Substitutions in a minibinder against the CheA histidine kinase

The target was a sequence from the CheA signal transduction histidine kinase of Gammaproteobacteria, and the binder was a helical minibinder of 84 residues. All structures and outcomes described here came from computation, not from experiment.

Target sequence: MTTKTVPFSARISIEDAEFISTLSYEGAHTPSDKLRALLAETRNKRANFDNFAANLAQMTEWLQQLSRPLLVRQQQLQLRTEGINRVLDALPELLAILQTAAARSPQLNIRELQEAEGQTMQQVLNILSLLLPLAVTQPQQTTQQGVIKLAELITQHHAATQGAQQ

Starting design: SGMSEAARKMAREIERLIRLVKASLRDVQKIIREYEEELRRLGPEDTDDRREVKMLIGFHKAYANFLKQLIKVLQILLRRVEAS

In silico complex, binder last:
Amino acid sequence: MTTKTVPFSARISIEDAEFISTLSYEGAHTPSDKLRALLAETRNKRANFDNFAANLAQMTEWLQQLSRPLLVRQQQLQLRTEGINRVLDALPELLAILQTAAARSPQLNIRELQEAEGQTMQQVLNILSLLLPLAVTQPQQTTQQGVIKLAELITQHHAATQGAQQ
Amino acid sequence: SGMSEAARKMAREIERLIRLVKASLRDVQKIIREYEEELRRLGPEDTDDRREVKMLIGFHKAYANFLKQLIKVLQILLRRVEAS
């Protein structure tokens, strides 16, 4: 680790100083330590926007913060919303695929963009596969009819594709 | 009768859909095998073609898994219609 330091001073608003003091970083206890941790975090996020694994970790953390109040409320109301929960569990990978593609977009060629399209569609299929059992484990009438309609569309599309030219 | 005419009609339609989705699954599995064979024919210097074929394999495997799950759900729905 190379930690060359330079002196830096600035005047900041009282609101910004209070915001810095509310931050929680491991091993950062003073406002100065928290500011340095915030800058390091911001720099690392920007350096990694084109890295899928880093994006996945960031999206996972963000979606967990998003899902916690919904989980608390489910416990308070004694009502499980499995569809919401499974979507929130699966979204980080989809968002990471999309953020990685967006960050790389100025340099993507046609083949690479088609690959991002394929990865996106593959993850959508994975999400649908995760949600399909809810039609029978937590049956809602519209979900069951939706599954039947989806099967109809799939079989109609398959027959048309086999009869049509490439 | 123990099962209404509407329920019998729904059961027959679900049975038909199960058969058709199973046929689609078999076709997708054949496509996967064909791409896997093409991947074996490509050399290490065919990097762009190998990447494209690997992506197509991955997509079709995800689609096959989706069709398998759809079949499982339709089979459960059929049993519930037949029991109603």

The starting design laid two helices against a helical surface of the target. Helix 2 made most of the contacts: binder Phe59, Ala62 and Tyr63 gathered around target Leu125, while binder Phe66 reached into a hydrophobic patch formed by target Leu125, Leu128, Leu132, Leu150 and Ile154. At one end of this helix, binder Arg51 and Glu52 formed salt bridges with target Glu115 and Arg111, respectively. At the other, binder Ile76, Leu77 and Arg80 closed around target Val136. Helix 1 ran alongside, following the target from Ile148 to His158.

Each mutant was made from the best design so far, the incumbent, and compared with it. Substitutions were carried forward only when their mutant became the incumbent.

1. Predicted binding of the target after L70V remained comparable. Leu70, on binder helix 2, had rested against target Ala151, whereas the shorter valine only grazed target Leu132, Ala151 and Ile154. The position apparently tolerated a somewhat smaller hydrophobic side chain. The starting design stayed the incumbent.

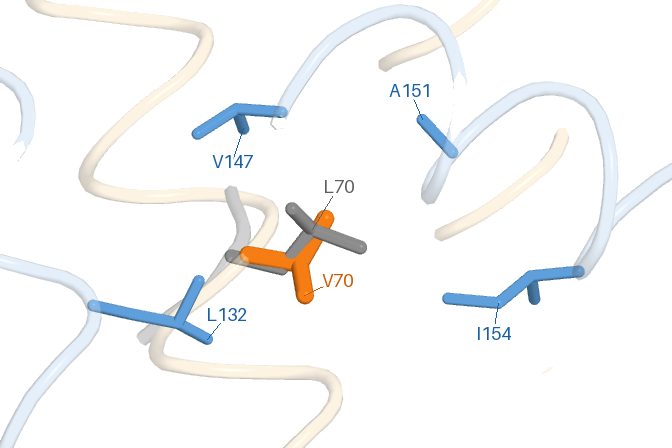
L70V is shown with the old side chain in gray, the new one in orange, and target Leu132, Val147, Ala151 and Ile154 in blue. These views use one predicted model apiece and draw its polar contacts as dashes; the discussion ignores those that don't recur across predictions.

2. Per the model, F59D with R80G probably lowered affinity sharply. On binder helix 2, Phe59 had covered target Met121 and Leu125, and Arg80 had hydrogen-bonded to the backbone of target Val136. The mutant could not be placed reliably on the target, so its contacts were unknown. A charge facing hydrophobic residues and a missing side chain could each have hurt, but their effects could not be separated.

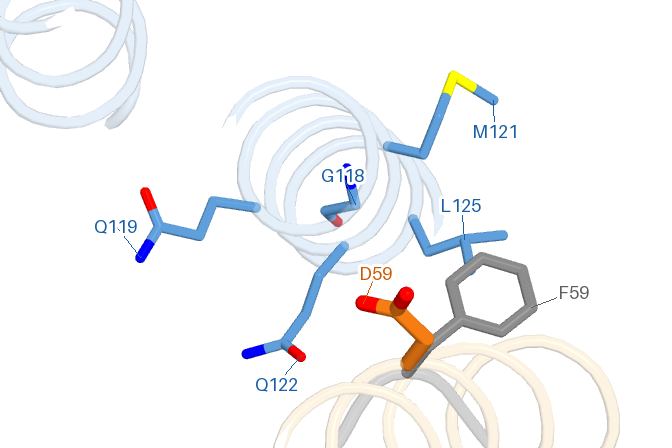
F59D is shown near target Met121, Gln122 and Leu125, with the mutant laid onto the earlier design's pose.

3. E52Y was worth a look, because it improved predicted binding. Glu52, early in binder helix 2, had formed a salt bridge with target Arg111, and tyrosine lay against that arginine instead. An exposed salt bridge competes with water, so a broad ring against the arginine may have been worth more. Elsewhere, binder Leu74 met target Ala151, and binder Asp48 lost its packing against target Arg111. This mutant became the incumbent.

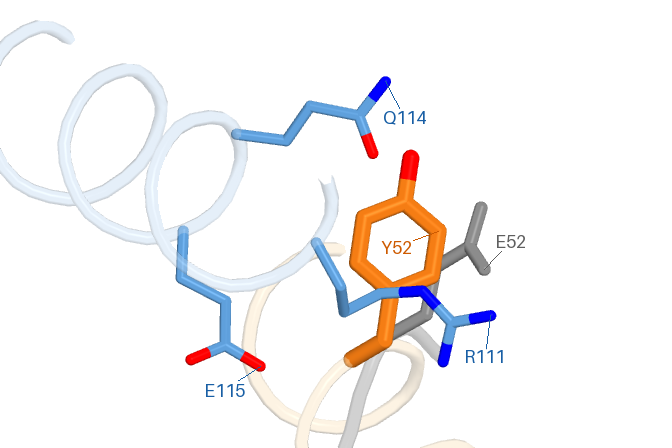
E52Y is shown beside target Arg111, Gln114 and Glu115.

4. Modelled binding after L77H deteriorated. Leu77, late in binder helix 2, had touched target Val136 and Gln144, but histidine kept only Gln144. Binder Val73 picked up contact with target Val136, while binder Leu67 lost target Ile154. The polar ring was probably a poorer partner than leucine for the target's valine.

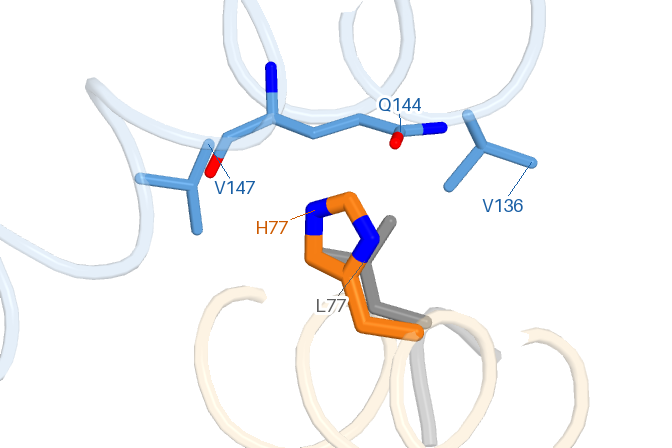
L77H is shown with target Val136, Gln144 and Val147.

5. According to the model, A62R with L70G probably caused a large drop in affinity. On binder helix 2, Ala62 had sat against target Gln122 and Leu125, and the incumbent's Leu70 against target Leu132 and Ala151. No trustworthy arrangement of the complex emerged. Arginine may have crowded a close approach, and glycine may have left a cavity or loosened the helix, but neither was tested alone.

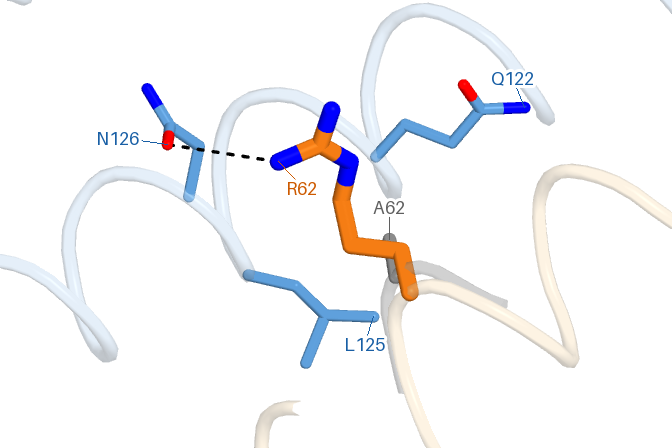
A62R is shown near target Gln122, Leu125 and Asn126.

6. V73L merited a look, because it greatly impaired predicted binding. Val73, on binder helix 2, had fitted against target Leu132 and Val147. Leucine kept Leu132 but exchanged Val147 for Pro133 and Val136. Binder Leu77 took up target Val147, and binder Phe66 lost target Leu150. The longer side chain may have disturbed a snug fit, although these shifts did not fully explain so large a loss.

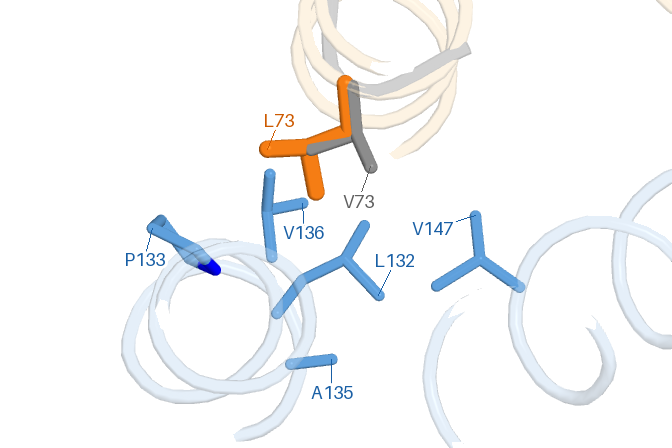
V73L is shown among target Leu132, Pro133, Val136 and Val147.

7. Computed binding after R51N stayed about the same. Arg51, early in binder helix 2, had formed a salt bridge with target Glu115, which asparagine hardly reached. Binder Asp27 gained packing against target His158, and binder Leu67 lost target Ile154. This peripheral salt bridge seemed to contribute little, and the substitution was not kept.

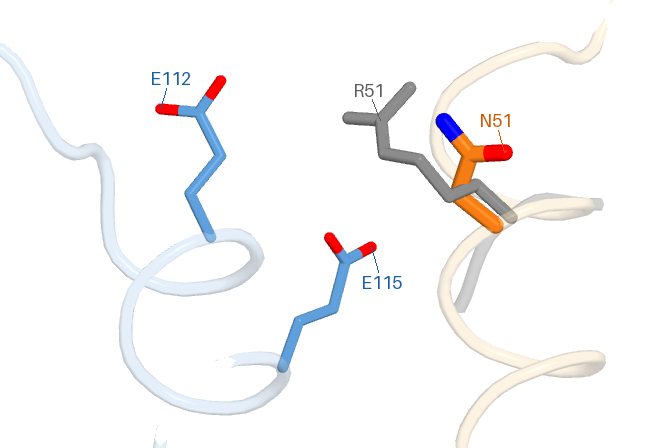
R51N is shown opposite target Glu112 and Glu115.

8. Per the model, L70W probably lowered affinity by a wide margin. Tryptophan retained the leucine's contacts with target Leu132 and Ala151 and added Ile154. However, binder Phe66, Leu67 and Leu74 lost their respective contacts with target Leu150, Ile154 and Ala151. Since valine had been tolerated here, the likely problem was bulk, with the large ring holding its neighbours off the target.

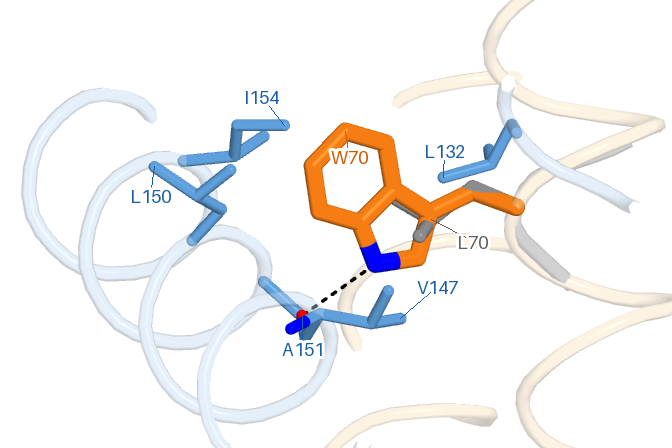
L70W is shown against target Leu132, Leu150, Ala151 and Ile154.

9. F66D deserved attention, because it severely impaired modelled binding. Phe66, in the middle of binder helix 2, had filled the central hydrophobic patch. Aspartate still touched target Leu125 and Leu128 and made a hydrogen bond to the backbone of Ser129, but it gave up Leu132, Leu150 and Ile154. Binder Leu74 also lost target Ala151. The hydrogen bond probably could not repay the lost packing and the cost of burying a charge.

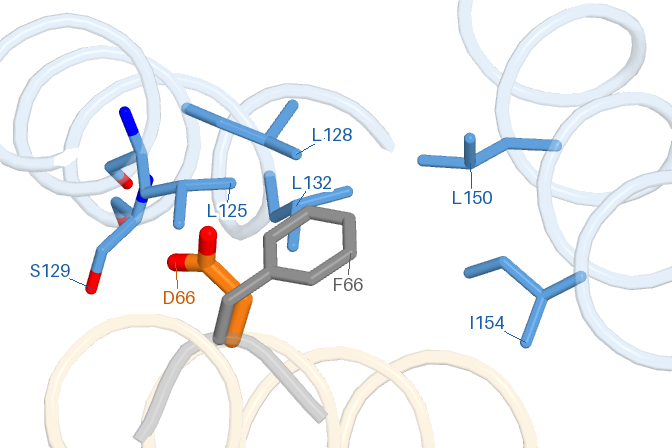
F66D is shown with target Leu125, Leu128, Ser129, Leu132, Leu150 and Ile154.

10. Predicted binding after Q69E remained comparable. Both glutamine and glutamate at this site on binder helix 2 only brushed target Ser129, Leu132 and Pro133, although binder Phe59 gained packing against target Gln122. The new charge presumably stayed in water at the edge of the interface. The incumbent was unchanged.

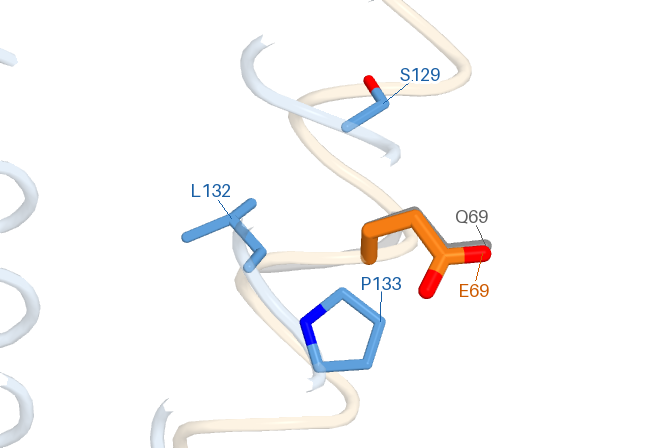
Q69E is shown beside target Ser129, Leu132 and Pro133.

11. In the model, A62F probably lowered affinity. Like the alanine, phenylalanine touched target Gln122 and Leu125, and it also reached Asn126. Other contacts appeared, including binder Val21 with target Thr155 and binder Tyr52 with target Gln114, but binder Phe66 lost target Leu150 and binder Leu74 lost target Ala151. The ring may have added peripheral contact at the expense of the central fit.

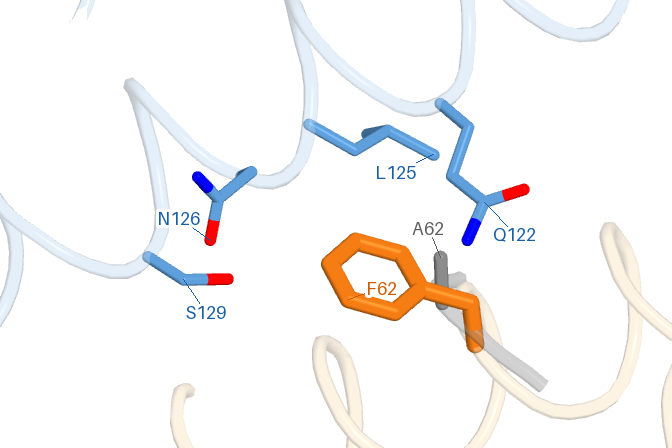
A62F is shown with target Gln122, Leu125, Asn126 and Ser129.

12. Y63N was worth examining, because it impaired predicted binding. Tyr63, on binder helix 2, had leaned on target Leu125, and asparagine scarcely touched it. The short, polar side chain probably left part of that hydrophobic residue uncovered.

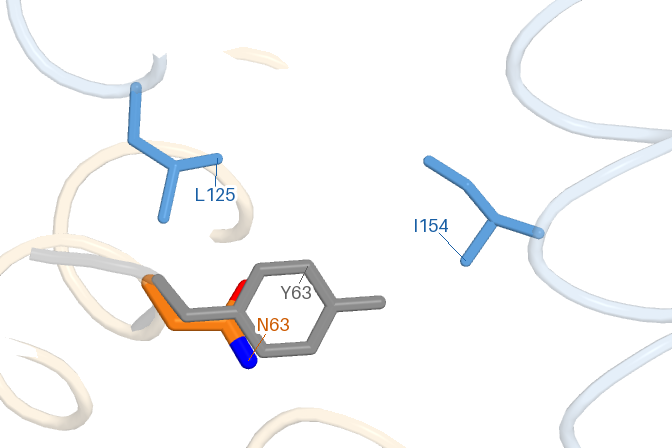
Y63N is shown near target Leu125 and Ile154.

13. Computed binding after F66T deteriorated. Threonine hydrogen-bonded to target Ser129 and the backbone of target Leu125, but of the phenylalanine's packing partners it kept only Leu128. Binder Leu74 again lost target Ala151. Polar bonds seemed a poor replacement for hydrophobic reach, though the penalty was milder than with aspartate, perhaps because threonine carries no charge.

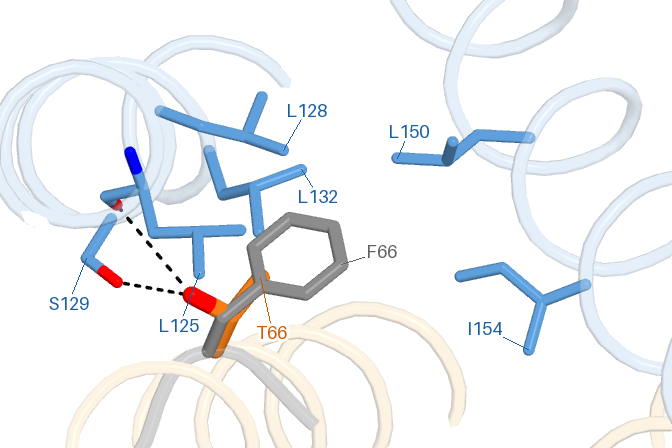
F66T is shown among target Leu125, Leu128, Ser129, Leu132, Leu150 and Ile154.

14. Per the model, R51A with Y52F probably did not alter affinity. Binder Ala51 gave up the salt bridge to target Glu115. Binder Phe52 stayed against target Arg111 and also engaged Glu115 through packing and a backbone hydrogen bond. Neither the salt bridge nor the tyrosine hydroxyl appeared essential, although opposing effects could have cancelled. The incumbent kept Arg51 and Tyr52.

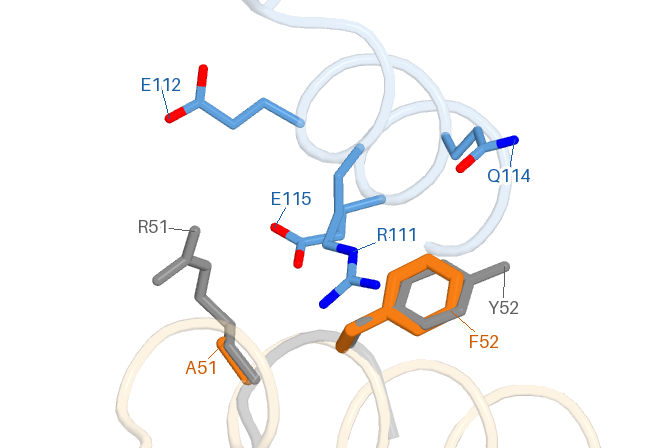
Y52F and R51A are shown with target Arg111, Glu112, Gln114 and Glu115.

15. R80Q merited attention, because it weakened modelled binding. Arg80, near the end of binder helix 2, had lain along target Val136 and hydrogen-bonded to its backbone. Glutamine made only glancing contact with target Val136 and Gln144. It can donate hydrogen bonds too, but it was probably too short to do so here.

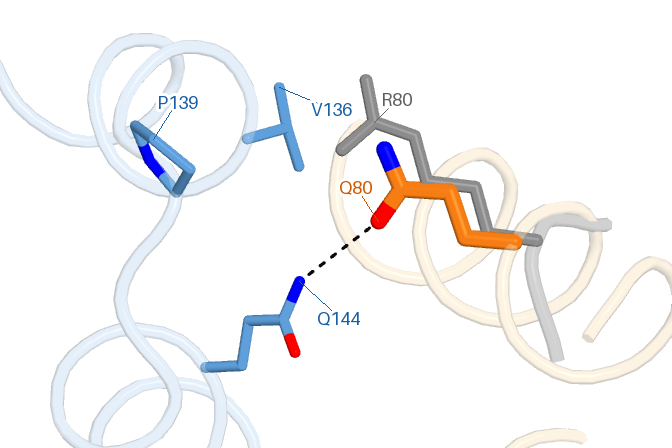
R80Q is shown near target Val136, Pro139 and Gln144.

16. Predicted binding after D27E with M55F deteriorated. On binder helix 1, Asp27 had hydrogen-bonded to target His158, and the longer glutamate lost that bond. On helix 2, Phe55 touched target Glu115 and Gly118 as methionine had. Binder Phe59 gained packing against target Gln122, but binder Ala62 and Leu67 lost target Leu125 and Ile154, respectively. The missing bond, the stiffer ring or both could have been responsible.

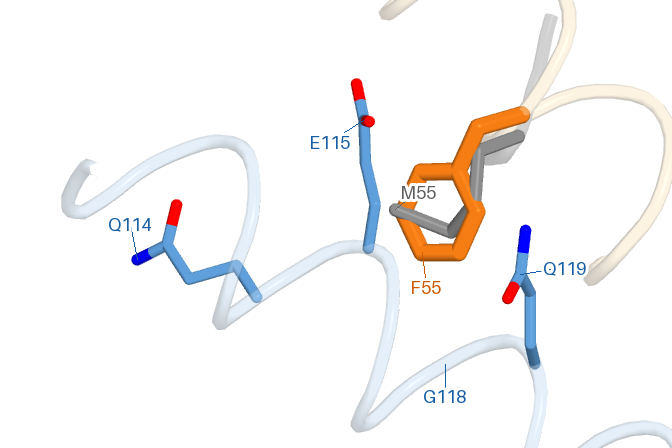
M55F is shown with target Gln114, Glu115, Gly118 and Gln119.

17. According to the model, Y52F with F66M probably boosted affinity. Binder Phe52 kept target Arg111 and added Glu115. Binder Met66 held target Leu128, Leu132 and Ile154 and made a backbone hydrogen bond with Ser129, while releasing Leu125 and Leu150. Binder Leu74 lost target Ala151. Flexible, hydrophobic methionine may have settled into the patch more easily than a ring, but neither substitution was tested alone, so the credit belonged to the pair. This mutant became the incumbent.

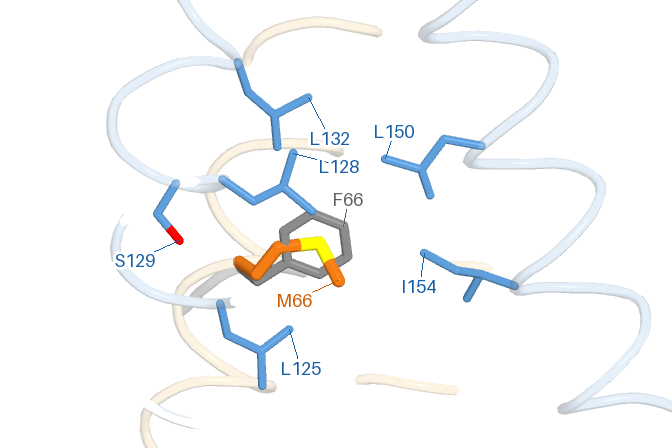
F66M is shown against target Leu125, Leu128, Ser129, Leu132, Leu150 and Ile154.

18. L20G was worth a look, because it improved predicted binding. Leu20, on binder helix 1, had pressed against target Thr155, which glycine hardly touched. Binder Leu17 gained target Ile148, and binder Val21 and Leu74 both gained target Ala151, while binder Met66 lost target Ile154. Glycine usually destabilizes a helix, but removing the side chain here may have let neighbouring residues settle closer to the target. This mutant became the incumbent.

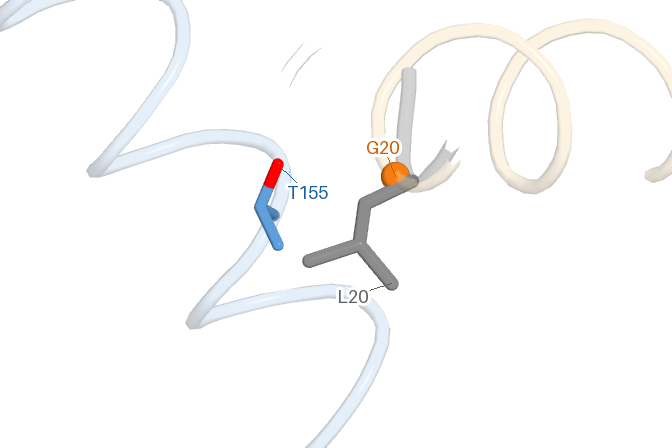
L20G is shown opposite target Thr155.

The best design overall carried E52F, F66M and L20G relative to the start, and it was predicted to bind far better, with a confidently modelled interface.

Final design: SGMSEAARKMAREIERLIRGVKASLRDVQKIIREYEEELRRLGPEDTDDRRFVKMLIGFHKAYANMLKQLIKVLQILLRRVEAS

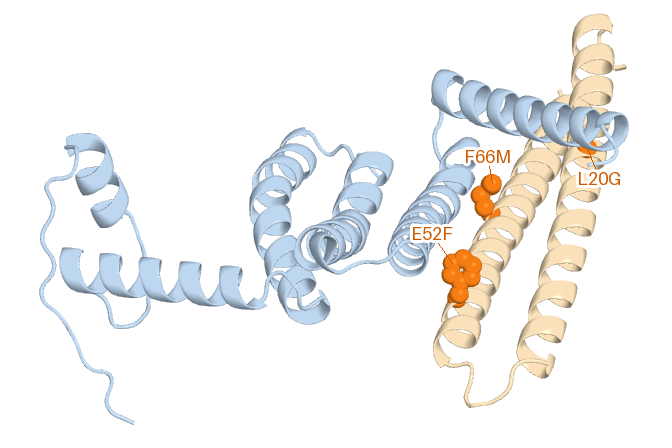
The whole final complex is shown with the target in pale blue, the binder in pale orange, and the side chains that differ from the start as orange spheres.

Against this target, the predictions favored a binder helix with a closely fitted hydrophobic face. Binder position 66 called for a nonpolar side chain long enough to reach target Leu128 and Leu132, such as methionine or phenylalanine. Around target Leu125, the preferred designs kept aromatic residues at binder positions 59 and 63 and a small alanine at 62, although position 59 was changed only as part of a pair. Further along the binder, the predictions favored leucine or valine at 70, valine at 73 and leucine at 77.

Toward the edges, they favored an aromatic ring at binder position 52 against target Arg111, arginine at 80 to reach the backbone of target Val136, and glycine over leucine at 20, opposite target Thr155. Binder positions 51 and 69 tolerated the changes tried. The changes to avoid, as modelled, were polar or charged side chains in place of the packing residues at binder positions 63, 66 and 77, and added bulk at 62, 70 or 73, even where the larger side chain made new contacts of its own.